Side-chain edits in a minibinder against a streptococcal intramembrane metalloprotease

The starting design was a helical minibinder of 76 residues with no reliably predicted position on its target, a Streptococcus CPBP family intramembrane metalloprotease, possibly represented by a single domain. All structures and outcomes here were computed, so binding is a model's prediction and was never measured.

Target sequence: MIFFTTVVSQPILEEILFRGILQEKLSRVSFWLSIIVTSVIFSYIHGNDTILNTQFISSLIYGMAYQTSKDLRFPIINHSLQNLIVLLTVVLLK

Starting binder sequence: SFEDFLKFQLAAKGVSFDLFKEAVKNGNAEEKFDELFKALKELFKENPPSPEAQKDYEKAFDNFYKNFKEFVKEQQ

Predicted starting complex, target first:
Amino acid sequence: MIFFTTVVSQPILEEILFRGILQEKLSRVSFWLSIIVTSVIFSYIHGNDTILNTQFISSLIYGMAYQTSKDLRFPIINHSLQNLIVLLTVVLLK
Amino acid sequence: SFEDFLKFQLAAKGVSFDLFKEAVKNGNAEEKFDELFKALKELFKENPPSPEAQKDYEKAFDNFYKNFKEFVKEQQ
Repeated sequence: MIFFTTVVSQPILEEILFRGILQEKLSRVSFWLSIIVTSVIFSYIHGNDTILNTQFISSLIYGMAYQTSKDLRFPIINHSLQNLIVLLTVVLLK
Repeated sequence: SFEDFLKFQLAAKGVSFDLFKEAVKNGNAEEKFDELFKALKELFKENPPSPEAQKDYEKAFDNFYKNFKEFVKEQQ
């Protein structure tokens, strides 16, 4: 259950919110501002005091995938694969 | 390349690629991935997304799995 939530459910919900709604509305103003501002908010919500962290970098990747394609499938799948790779790392290192 | 893809994804999460390679070499990475992938497919059956979303996930994971198996063999 935890693996499904982390790899599938959470990426879908997060990308709908952050890319489908927030970044999409901001992209009407600026391509790069939409990606950067969305990524700042994404990083902040994921609980670190510093903005320049791994969550910010991940969000830039997902944001680029969305803005270049305008298709939520790309950022959702990329997000899911990244979470899978992290889970594999944790499992293999324990 | 697939190796560059892994490096980029691991770097985005702050994980050393060398550490990941060591873990793959010393672990049973193929078996662990098979277990995760099988568990995900079982959960999709119980909570099916749209047929298109499921197809896209299966295609992406199958492609990743093929490349990952090759990568694991290269580390042995």

The first variant changed the binder from A to L at position 12, in helix 1, and V to H at position 15, in a loop. It ranked worse. Neither version docked convincingly, so contacts offered no explanation, and the starting design remained the current lead.

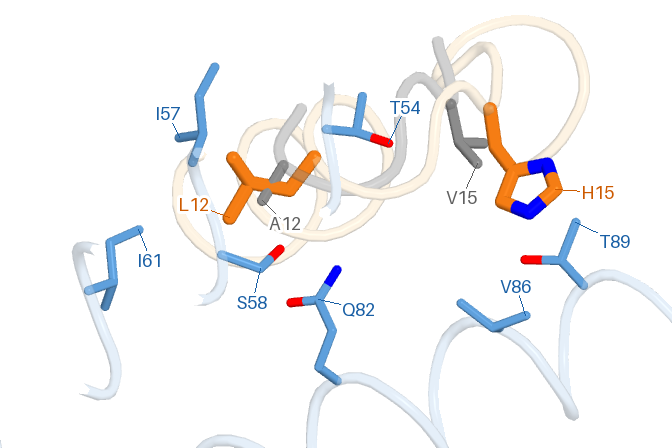
A to L at position 12 and V to H at position 15 with target S58, I61 and T89, showing old side chains in gray, new ones in orange and target residues in blue. Only one of the repeated predictions is pictured each time, with dashes for its possible hydrogen bonds; the text follows the consensus of the predictions, so the two can differ.

With G to I at loop position 14 and L to F at position 40, in helix 3, the modelled interface deteriorated. The added hydrophobic bulk left the placement uncertain, and both edits were dropped.

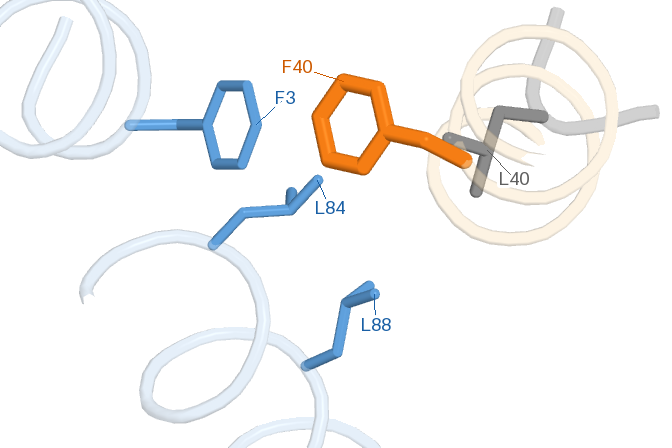
L to F at position 40 with target F3, L84 and L88, the old binder superposed on the new pose.

Three edits in helix 3, K to R at position 32, L to I at position 40 and L to G at position 43, greatly improved the modelled interface. A well-defined pose emerged. Binder R32 lay against target V91 and L92 and hydrogen-bonded to the V91 backbone, while I40 met target V7 and G43 grazed target F4. Removing the side chain at 43 may have allowed a closer approach, although no edit was tested alone. This variant became the current lead.

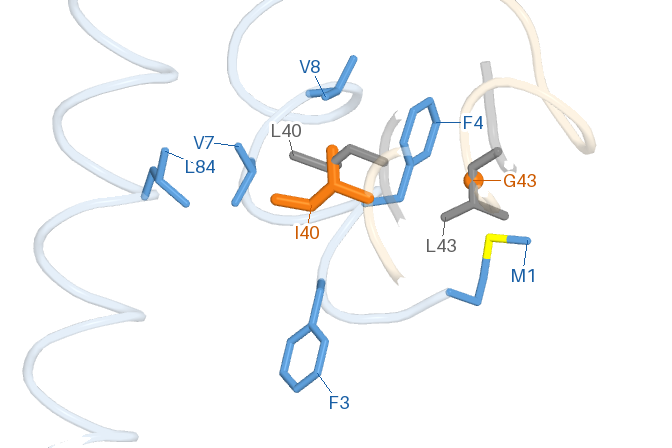
L to I at position 40 and L to G at position 43 with target F3, F4 and V7.

G to N at position 14, R to Y at position 32 and E to M at position 46, in helix 3, ranked far worse. Binder Y32 kept target V91 but lost L92 and the backbone hydrogen bond. Position 14 still brushed target T54, and position 46 still met target M1. With gains as well as losses elsewhere, the contacts did not account for so large a decline.

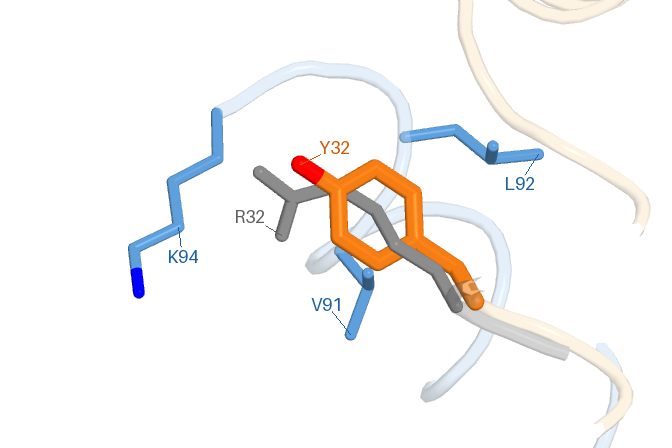
R to Y at position 32 with target V91 and L92.

Combining L to K at position 10, E to Y at position 46 and P to Q at loop position 49 was predicted to be highly deleterious. The pose became unreliable. Binder L10 had rested on target I85, a nonpolar partner probably ill suited to lysine, though losing E46 beside target M1, or the rigid P49 near target I12, could also have mattered.

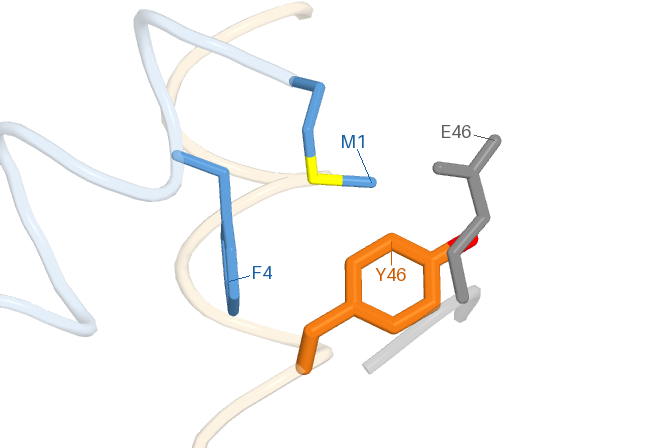
E to Y at position 46 with target M1 and F4, the variant superposed on the earlier pose.

The modelled interaction became much weaker with F to L at position 5, E to P at position 46 and F to S at position 64, in helix 4. No dependable placement remained. Binder F5 had covered target L81 and I85, and F64 had spanned those residues plus L84 and L88. Serine could hardly fill that hydrophobic space, and proline may have disturbed helix 3.

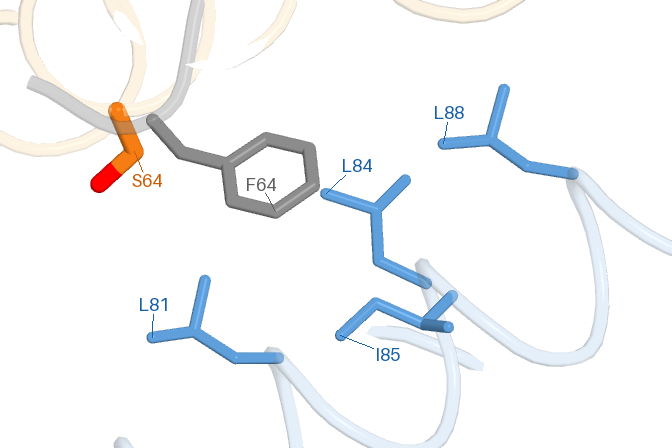
F to S at position 64 with target L81, L84, I85 and L88, the variant superposed on the earlier pose.

F to K at position 8, in helix 1, together with I to Q at position 40 ranked much worse. Binder K8 only skimmed target I61, against which phenylalanine had packed, and K13 lost its hydrogen bond to target S58. Binder Q40 kept target V7 and added F3, but placing a polar amide among nonpolar groups may have been costly.

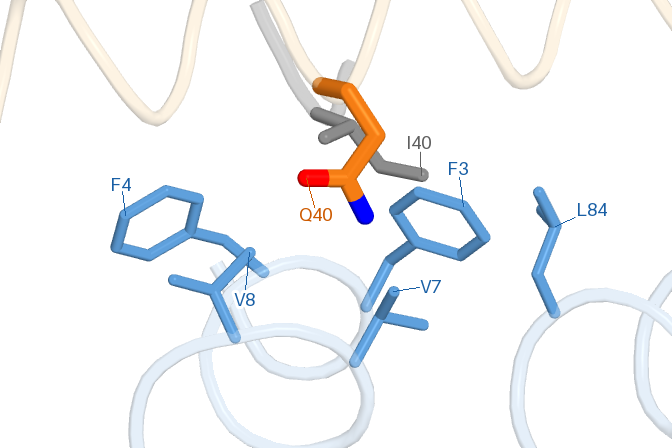
I to Q at position 40 with target F3, F4 and V7.

On changing Q to I at position 9, L to D at position 10 and L to E at position 36, the modelled interface deteriorated sharply. The model could no longer place the binder with confidence. Binder Q9 had hydrogen-bonded to target Q82, L10 had touched target I85, and L36 had nestled among target F3, L84, L87 and L88. The edits removed a hydrogen-bonding group and put carboxylates at hydrophobic sites, either of which could have contributed.

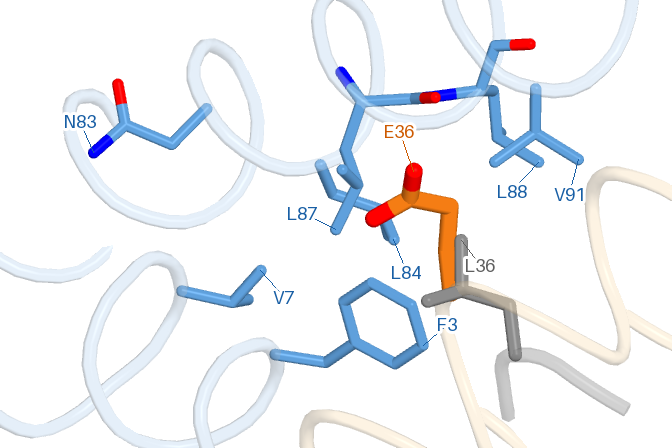
L to E at position 36 with target F3, L84, L87 and L88, the variant superposed on the earlier pose.

F to L at position 33 and A to E at position 39, both in helix 3, strengthened the modelled interaction. Binder L33 retained the contact with target L88. Whereas A39 had scarcely reached target F3, the longer E39 lay against it and hydrogen-bonded to the backbone of target M1. That reach may have helped, although neighbouring contacts also shifted. Both edits were carried into the current lead.

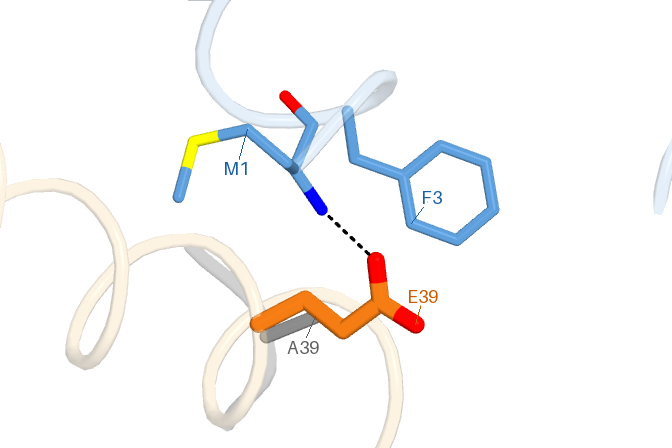
A to E at position 39 with target M1 and F3.

Two edits in helix 4, Y to R at position 57 and F to Y at position 68, ranked far worse. The defined pose was lost. Binder Y57 had contacted target V8, I12, I76 and I77 while hydrogen-bonding to S80, a mostly nonpolar site that arginine would probably fit poorly. The other edit added a hydroxyl where F68 had met target L88.

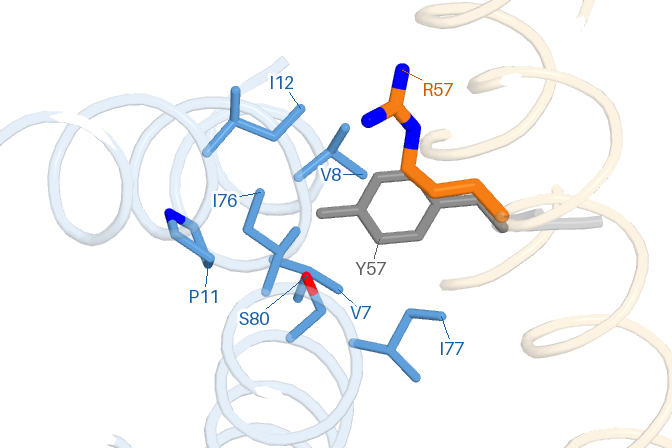
Y to R at position 57 with target V8, I12, I76, I77 and S80.

L to I at position 33 with F to V at position 44, in helix 3, was predicted to be neutral. Binder I33 still met target L88, while the smaller V44 kept target F4 but lost V8. New contacts, including binder N47 with target F4, may have compensated. The current lead was unchanged.

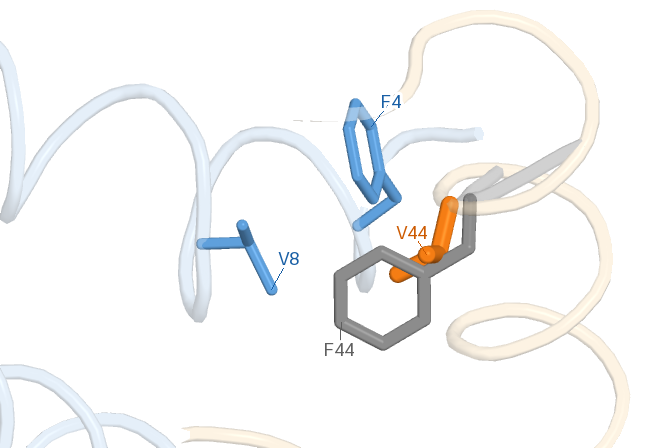
F to V at position 44 with target F4 and V8.

The ranking hardly moved with R to F at position 32 and D to M at position 56, in helix 4, and neither edit was kept. Binder F32 traded target L92 for F3 and L88 while retaining V91. Binder M56 settled against target R73 and I77, which aspartate had only grazed. An aromatic ring at 32 was therefore tolerable here, suggesting that a ring alone did not explain the earlier decline with tyrosine.

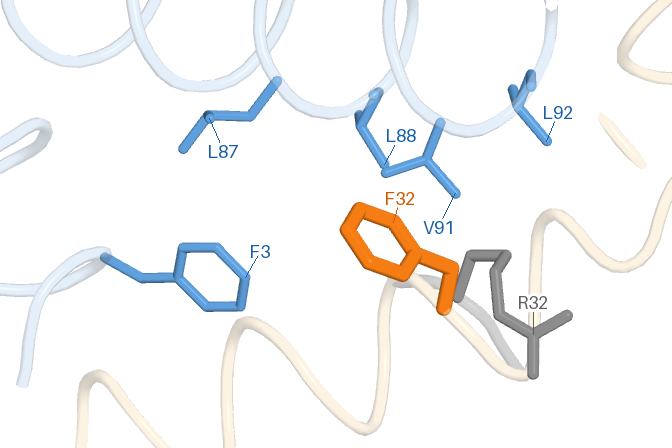
R to F at position 32 with target F3, L88 and V91.

A to D at position 29, E to Q at position 39 and G to P at position 43, all in helix 3, made the modelled interaction far weaker. Docking became uncertain. Binder A29 had lightly touched target L88 and L92, and G43 target M1 and F4. A charge beside those leucines, a proline within the helix or the loss of the E39 hydrogen bond could each have been responsible.

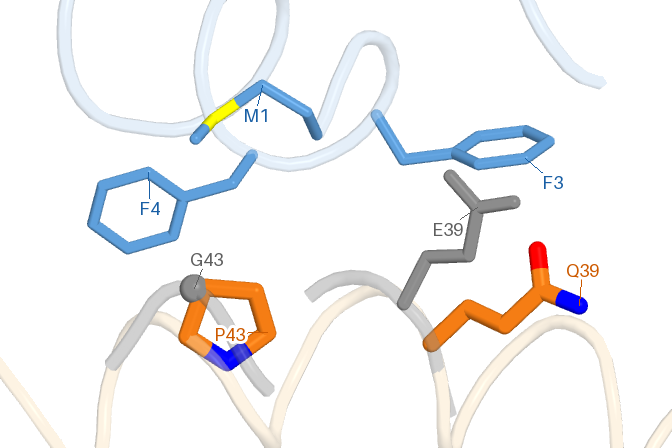
E to Q at position 39 and G to P at position 43 with target M1, F3 and F4.

K to L at position 13, in helix 1, and L to E at position 33 were together predicted to be deleterious. Binder L13 kept target Q82 and V86 and added I85, but could not reproduce the hydrogen bond to S58. Binder E33 made only marginal contact with target L88. Each site had plausibly received the opposite of the chemistry it favored.

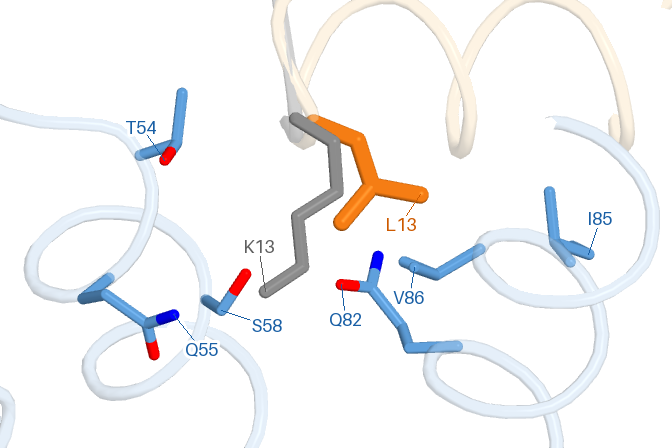
K to L at position 13 with target S58, Q82, I85 and V86.

E to Q at position 39 with I to L at position 40 left the modelled interface essentially unchanged, and the current lead stood. Binder Q39 kept target F3 without the M1 hydrogen bond, and L40 kept target V7 without F4. That bond thus appeared dispensable, pointing to D29 or P43 as likelier causes of the earlier decline with Q39.

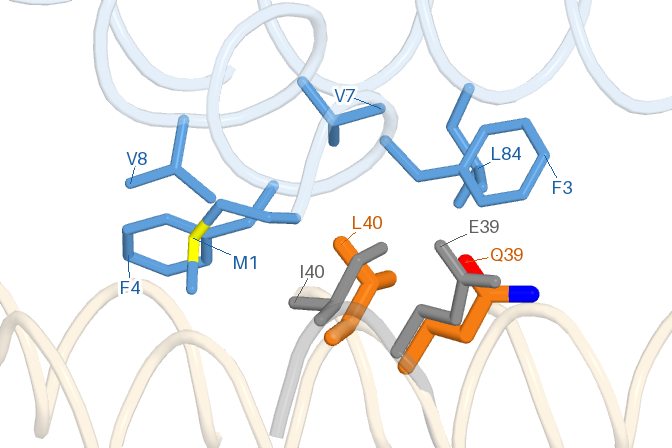
I to L at position 40 and E to Q at position 39 with target M1, F3, F4 and V7.

With F to I at position 8 and D to L at position 56, the modelled interface improved. Binder I8 preserved the contact with target I61, and L56 fitted more closely than aspartate against target R73 and I77. Binder L33 and L36 both gained target L84, although E39 lost its hydrogen bond. Because methionine at 56 had reached the same partners in a neutral variant, leucine could not be credited alone. Both edits were kept.

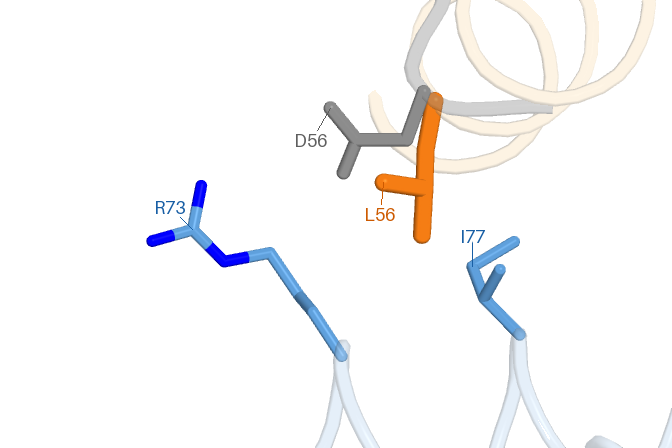
D to L at position 56 with target R73 and I77.

This variant was the best overall, ranking far better than the start with a confidently predicted interface. It carried the edited residues I8, R32, L33, E39, I40, G43 and L56.

Final binder sequence: SFEDFLKIQLAAKGVSFDLFKEAVKNGNAEERLDELFKEIKEGFKENPPSPEAQKLYEKAFDNFYKNFKEFVKEQQ

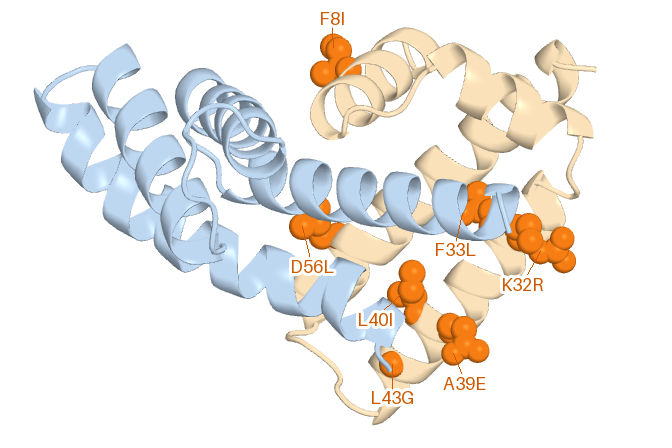
The final complex, with the target in pale blue, the binder in pale orange and side chains differing from the start as orange spheres.

The predictions favored broad hydrophobic coverage of target L81, L84, I85 and L88, supplied by aromatic residues at binder positions 5, 64 and 68 and aliphatic ones at 10, 33 and 36. They also favored isoleucine or leucine at 40 against target V7, nonpolar side chains at 8 and 56 against target I61 and I77, and glycine at 43. The polar groups worth preserving were those of binder Y57 with target S80, Q9 with target N78 and Q82, and K13 with target S58, while positions 32, 39 and 44 tolerated some change. Since edits were always grouped, these preferences remained inferences, as did the features to avoid: charged or small polar residues on the hydrophobic face, and proline in helix 3.